A phenylalanine, set in a loop amid arginine, lysine and aspartate side chains, marks the site considered here on a MobA-like NTP transferase domain-containing protein from Pseudoalteromonas. All structures and outcomes below come from computational prediction and assessment of the interface, not from measurement.

The target sequence is MLLGIILAGGQSRRMGFDKALLPWQGGTLLTHAQQLLIDVGCDRVLVSRNEPDYIEDHFHGQGPLAGIHACLSHTVCDEAIVIPVDMPLLSQACLNTLISQGRLLKNSCYYSDSVMPSYLAHYHDLVAISRHRLEHEQRSITGFMRAMSATVIDPPQHIDKHFFINTNTSEQWAHAQQLKNL

The starting design, a 94-residue minibinder, is GRRRRRRRRRSWYEYEDDDYDEEDYEREDRDEIELLKPVLKQMKQALKKNPKTPDAILEKIEFMLRFLDNGADEDKSPEFQKTFAEVVAFYNSQ

Folding the sequences together gives this model.
């Protein structure tokens, strides 16, 4: 059972806007991310977001690991693939390659370019490790992956560096829009 | 080599436990406003070209732009999010 997890949190403290709602290719960044994980073959797709009908954090104010923990606690899985909403250029090839490498290595893994996307596997107790770290205010995904001795993958040649572009600023947004039109 | 291309603004999920401070939160708030303004302006321009666009939709975009220009009052944040979702839903139905 492969679980898809979408990190749709990281809202500003002003509570004004979540990037998940930005328009992208006839939908939103969120609906785009959901469809990508469906196309990859996730058996379930969960969205970490503090809104009705989504998975709310159990450990409030504890960053991205709290979102991962809440999703892993909600649905039992053998493995998970985690993506953020703000990387709309991620491809099936990028995710399939990462999943295949994690299965081959029998370990959680991520590309050297960015901790996201992340492949998570229950070769360690993911819920217990994430809970323990959150109980000690160790909220980073990088720290979580390090605690599991996750493998860092050098991306092979067919994985375009542009897949890892995020949309944090207006300049990054414009750049992502340009690349999707090529 | 590869890490030099990661000098751009990091997302919140990329930070270590002790790397994300008050200045980072403030910058994220500012980046959100600076991202939303051009997105809303682009949506408005595209929707103006469609004669079927209700005036109410254009008025909602203008409200949101004024809201952002006036400092994004936290008390009105849920109304802003609801309004934005409504406008995006209309925009995407075209």
């Amino acid at each position: 059972m492969l679980l898809g997890i979408i990190l749709a949190g990281g809202q500003s403290r002003r509570m004004g806007f979540d990037k998940a709602l930005l328009p992208w290719q006839g939908g939103t960044l969120l609906t785009h991310a959901q469809q990508l994980l469906i196309d990859v073959g996730c058996d379930r797709v969960l969205v970490s977001r503090n809104e009705p009908d989504y998975i709310e954090d159990h450990f409030h104010g504890q960053g991205p690991l709290a979102g991962i923990h809440a999703c892993l606690s909600h649905t039992v899985c053998d493995e998970a693939i985690v993506i953020p909403v703000d990387m709309p250029l991620l491809s099936q090839a990028c995710l399939n390659t990462l999943i295949s490498q994690g299965r081959l290595l029998k370990n959680s893994c991520y590309y050297s370019d960015s901790v996201m996307p992340s492949y998570l596997a229950h070769y360690h107790d993911l819920v217990a490790i994430s809970r323990h770290r959150l109980e000690h205010e160790q909220r980073s995904i990088t720290g979580f992956m390090r605690a599991m001795s996750a493998t860092v993958i050098d991306p092979p040649q067919h994985i375009d560096k542009h897949f890892f572009i995020n949309t944090n600023t207006s300049e990054q947004w414009a750049h992502a829009q340009q690349l999707k039109n090529l | 080599g590869r890490r030099r291309r990661r000098r751009r603004r990091r997302s919140w999920y990329e930070y270590e436990d002790d790397d994300y401070d008050e200045e980072d939160y403030e910058r994220e708030d500012r980046d959100e406003i600076e991202l939303l303004k051009p997105v809303l302006k682009q949506m408005k321009q595209a929707l103006k070209k469609n004669p079927k666009t209700p005036d109410a939709i254009l008025e909602k975009i203008e409200f949101m732009l004024r809201f952002l220009d006036n400092g994004a009052d936290e008390d009105k944040s849920p109304e802003f999010q609801k309004t934005f979702a409504e406008v995006v839903a209309f925009y995407n139905s075209q």

The binder meets the target mainly through its long N-terminal loop and its first and third helices. Every change is made to the binder, on the best design so far, here called the working design.

The first step, Q81R in helix 3, is predicted to be neutral and is not kept. Arginine hydrogen-bonds to the backbone of target Met15 just as glutamine does, so the added charge appears to contribute little.

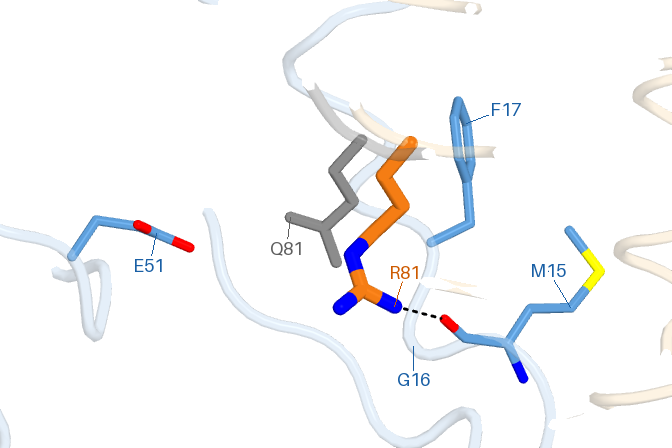
Q81R near target Met15, Gly16 and Phe17, with the old side chain gray, the new one orange and target residues blue. Here and below, any dashes link polar atoms that lie close in one sampled model; the discussion ignores those that don't recur across predictions.

F84M, further along that helix, is expected to hurt. Binder Phe84 lies against target Phe17, Leu21 and Leu22, whereas methionine reaches only Phe17, and binder Val39 also loses target Leu22 and Pro23. The broad ring probably covers this hydrophobic patch better than a flexible chain, and it stays.

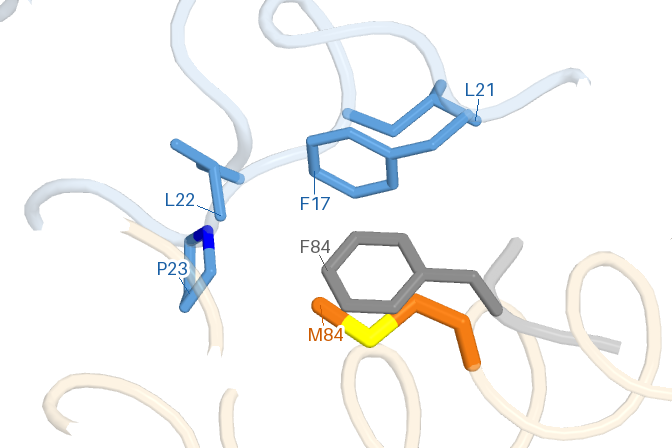
F84M beside target Phe17, Leu21, Leu22 and Pro23.

With E22W/Y25W/E74Q, predicted binding is reduced. In helix 1, binder Glu22 gives up a salt bridge to target Arg13, and Tyr25 stops resting against that arginine. Trp22 instead meets target Pro64, Arg139 and Ser140, and Trp25 meets Gly10 and Gly63, while Gln74 in helix 3 only grazes target Arg14. The new packing apparently fails to repay the losses, and the set is dropped.

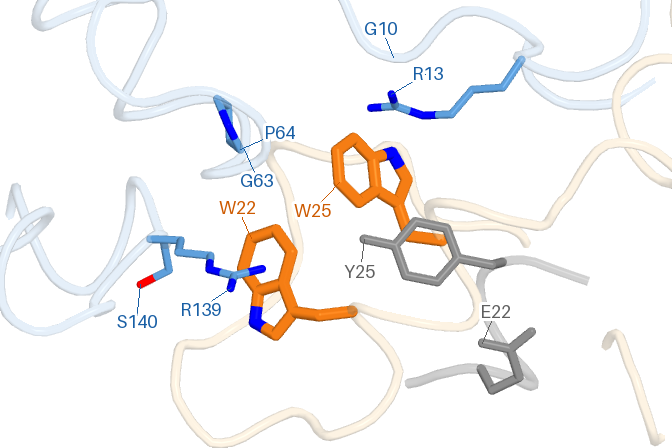
E22W and Y25W, with the old binder laid onto the new pose, near target Gly10, Arg13, Pro64 and Arg139.

Y25W/E74Q, which leaves Glu22 in place, gives a predicted loss and is discarded. Binder Trp25 leaves target Arg13 and merely brushes Gln11, and Gln74 again loosens against target Arg14. New contacts from binder Lys76 to target Arg14 and Gly16 do not compensate, though neither change can be blamed individually.

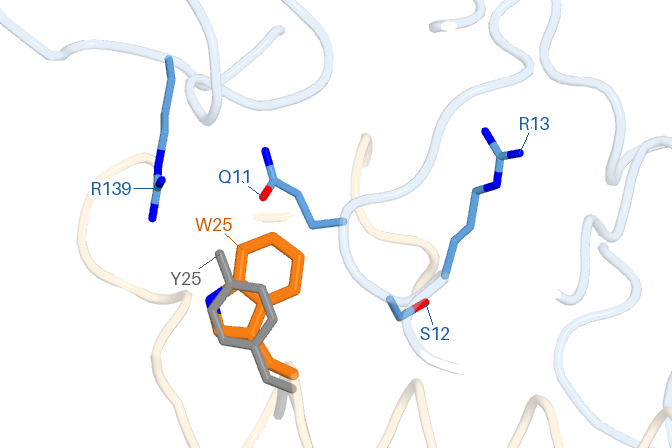
Y25W near target Gln11, Ser12, Arg13 and Arg139.

G71D, in the loop before helix 3, leaves predicted binding unchanged and is not adopted. The glycine's backbone hydrogen bond to target Arg14 disappears, and aspartate finds no lasting partner, suggesting that this bond is dispensable.

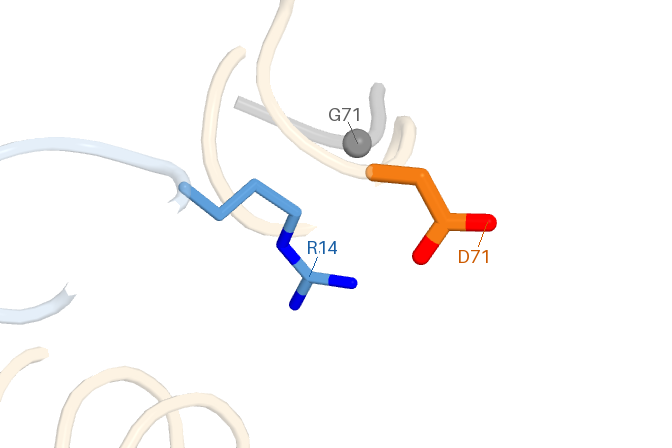
G71D beside target Arg14.

R8N/Y13I/E16R, all in the N-terminal loop, is predicted to be deleterious. Binder Tyr13 nestles among target Pro64, Pro84, Asp86 and Met116 and hydrogen-bonds to Asp86, whereas isoleucine retains only Met116. Reversing the charge at position 16 removes a salt bridge to target Arg146, and Asn8 lacks the arginine's bond to the backbone of target Phe164. Any of these losses could matter, and the original loop stands.

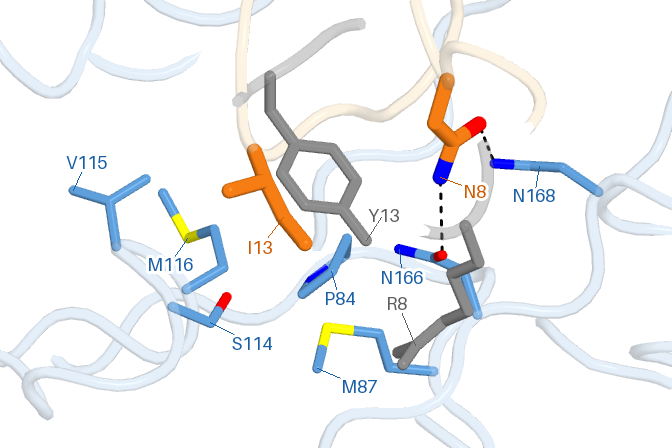
Y13I and R8N near target Pro84, Met116, Asn166 and Asn168.

E22V, in helix 1, is expected to hurt. Valine cannot form the salt bridge with target Arg13 and makes no stable contact, while hydrogen bonds from binder Glu14, Glu32 and Gln81 also lapse. This isolated change suggests that the charge pair helps position the binder, and Glu22 remains.

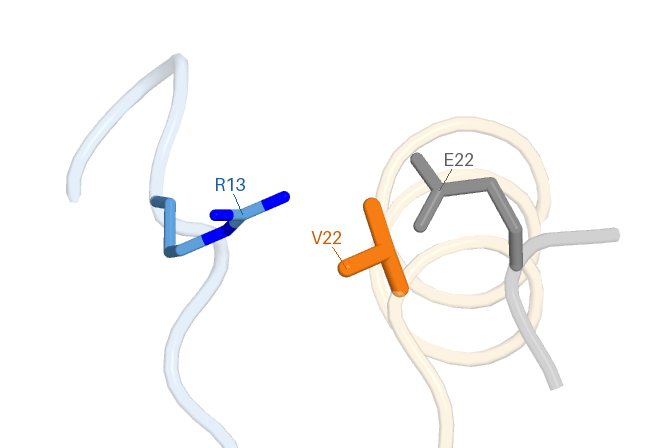
E22V beside target Arg13.

R8W/S11V/Y25D reduces predicted binding and is set aside. Binder Ser11 hydrogen-bonds to target Asp86, Asn166 and Asn168, a polar cluster that valine, lacking a hydroxyl, cannot engage in the same way. Trp8 loses the bond to target Phe164, and Asp25 scarcely reaches target Arg13, whose salbridge partner, binder Glu22, also lets go. The step does not separate these costs.

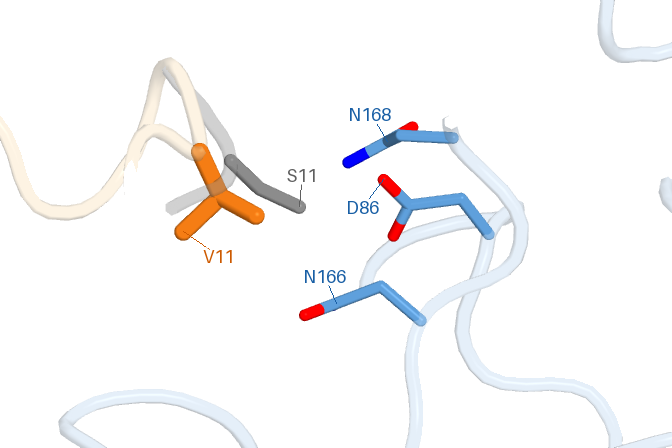
S11V among target Asp86, Asn166 and Asn168.

L36F, in helix 1, is predicted to be beneficial and enters the working design. Leucine touches only target Phe17, while phenylalanine extends to Lys19 and Leu22. Binder Ile33, Phe67 and Leu68 also close around target Phe17, although binder Phe84 withdraws from it. The larger ring plausibly fills out a hydrophobic seat for the target loop.

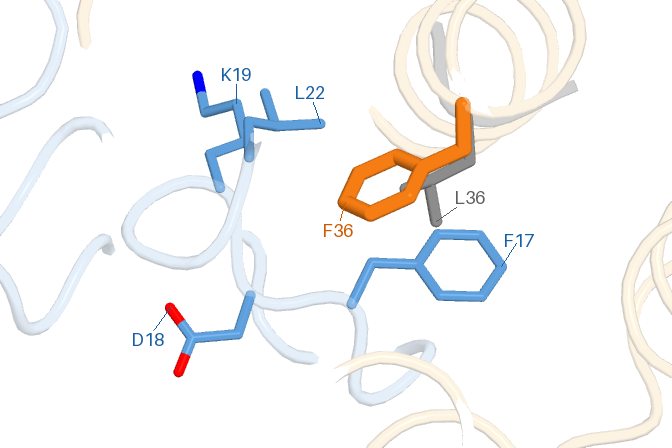
L36F with target Phe17, Asp18, Lys19 and Leu22.

E74D is predicted to be neutral against this new working design, so glutamate stays. Binder Glu74 now rests on target Met15, and the shorter aspartate rests on Arg14 instead, seemingly an even trade that preserves the charge.

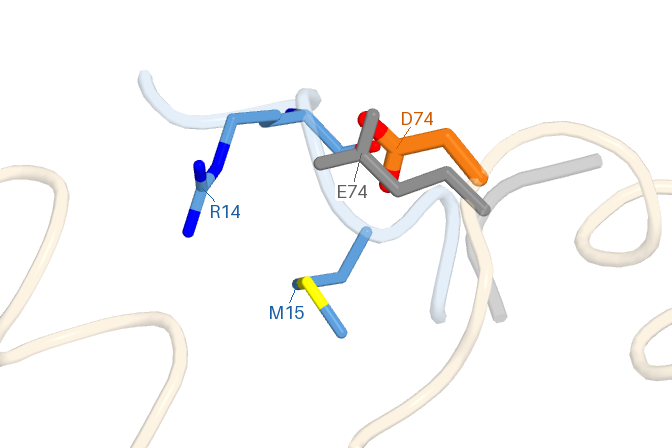
E74D beside target Arg14 and Met15.

F36Q/A72H brings a large predicted loss and is rejected. Binder Gln36 keeps target Phe17 but gives up Lys19 and Leu22, and binder Glu32, Ile33 and Phe67 come away from Phe17. In the loop before helix 3, His72 loses the alanine's contact with target Met15. A polar amide probably suits the hydrophobic seat poorly, but the bulkier histidine may share responsibility.

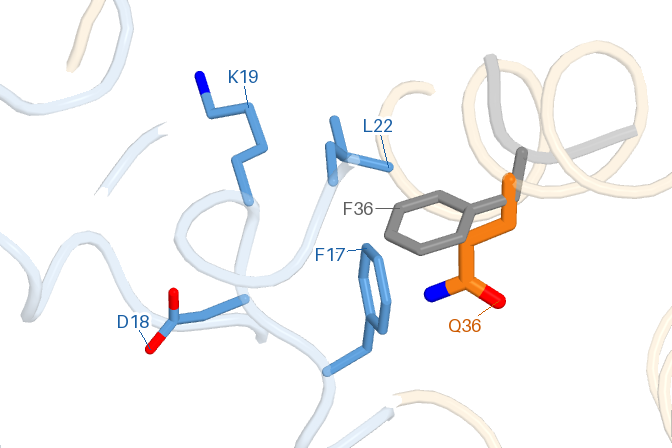
F36Q with target Phe17, Asp18, Lys19 and Leu22.

K37A/P38G/Q81T is expected to help, and all three changes are carried forward. In helix 1, position 37 remains clear of the target and position 38 still only skims target Ser170. Thr81 preserves the hydrogen bond that Gln81 by now makes to the backbone of target Gly16. Elsewhere, binder Tyr25 gains a bond to target Arg139 while binder Glu32 loses one to target Ser12. These shifts do not clearly explain the gain.

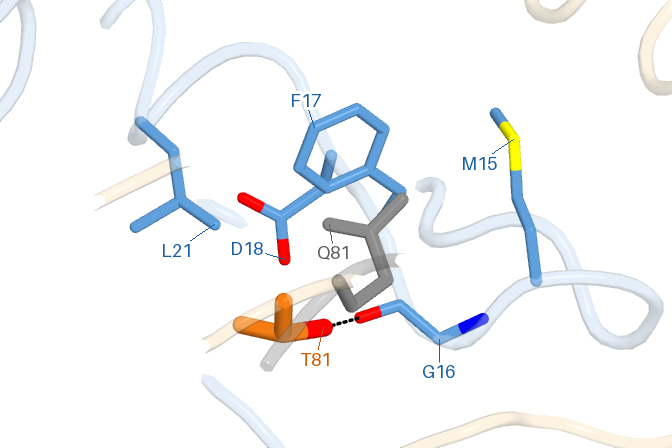
Q81T near target Met15, Gly16 and Phe17.

L68I/D75K/F84R is predicted to be strongly deleterious and is not retained. Binder Arg84 hardly meets target Leu21 and loses Leu22, and binder Phe36 parts from target Lys19. Lys75 gains a hydrogen bond to the backbone of target Ser12, while position 68, in helix 2, has no persistent contact before or after. Placing a charge at the leucine patch is a likely cause, though it is not isolated.

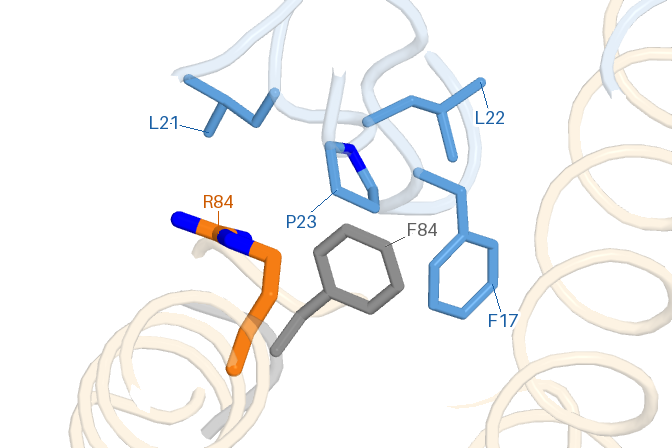
F84R beside target Phe17, Leu21, Leu22 and Pro23.

After R5K/E32D, predicted binding is unchanged, as is the working design. Loop position 5 holds no target contact either way. In helix 1, Asp32 settles against target Phe17, which glutamate was only brushing. Binder Arg9 gains a bond to the backbone of target Asn168 but approaches the like-charged Lys19, and other hydrogen bonds lapse, so the effects may cancel.

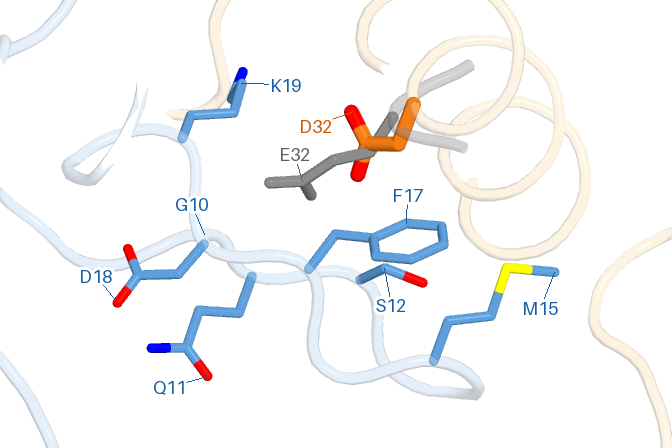
E32D near target Ser12, Met15, Phe17 and Lys19.

D29V/E32D yields a predicted gain and is kept. Binder Val29, in helix 1, surrenders a salt bridge to target Arg14 and sits lightly by Met15 and Phe17. Asp32, however, now hydrogen-bonds to target Ser12 and forms a salt bridge with Lys19, besides lying against Phe17. Since E32D brings no gain alongside R5K, removing the neighbouring acid may be what lets the aspartate take this position.

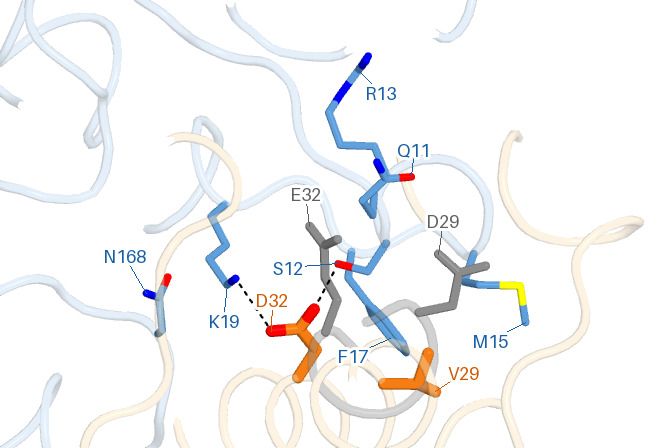
E32D and D29V near target Ser12, Met15, Phe17 and Lys19.

The best design overall therefore carries D29V/E32D/L36F/K37A/P38G/Q81T. Its predicted binding is greatly improved over the start, and its interface is modelled with confidence.

Its sequence is GRRRRRRRRRSWYEYEDDDYDEEDYEREVRDDIELFAGVLKQMKQALKKNPKTPDAILEKIEFMLRFLDNGADEDKSPEFTKTFAEVVAFYNSQ

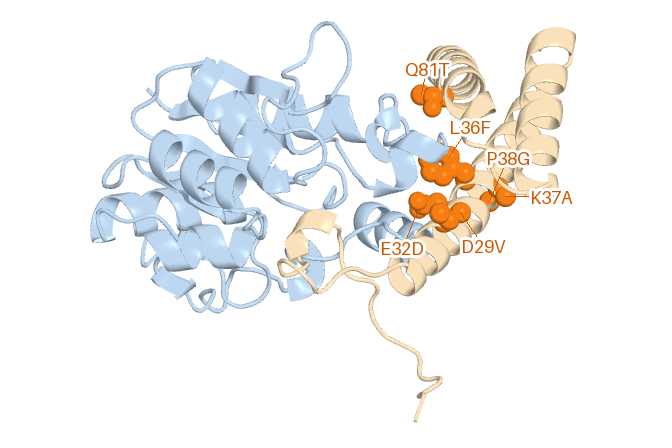
The final complex, with the target pale blue, the binder pale orange and side chains that differ from the start as orange spheres.

The predictions favor a binder that surrounds target Phe17 and the nearby Leu21 and Leu22 with hydrophobic side chains, above all phenylalanines at binder positions 36 and 84. At the rim they favor Asp32, paired with Val29, to engage target Ser12 and Lys19. They also favor glutamate at binder position 22, although its salt bridge is absent from the final model. Binder position 81 accepts several hydrogen-bonding side chains, and position 74 accepts either acid.

In the binder's loop, the favored pattern is a small hydroxyl at position 11 and a tyrosine at 13, both bonding to target Asp86, with an acid at 16 facing target Arg146, though this evidence comes only from combined changes. The predictions argue against polar or charged residues at positions 36 and 84, and against trading the binder's salt bridges to target Arg13 and Arg146, or its hydrogen bonds around Asp86, for nonpolar bulk or a like charge.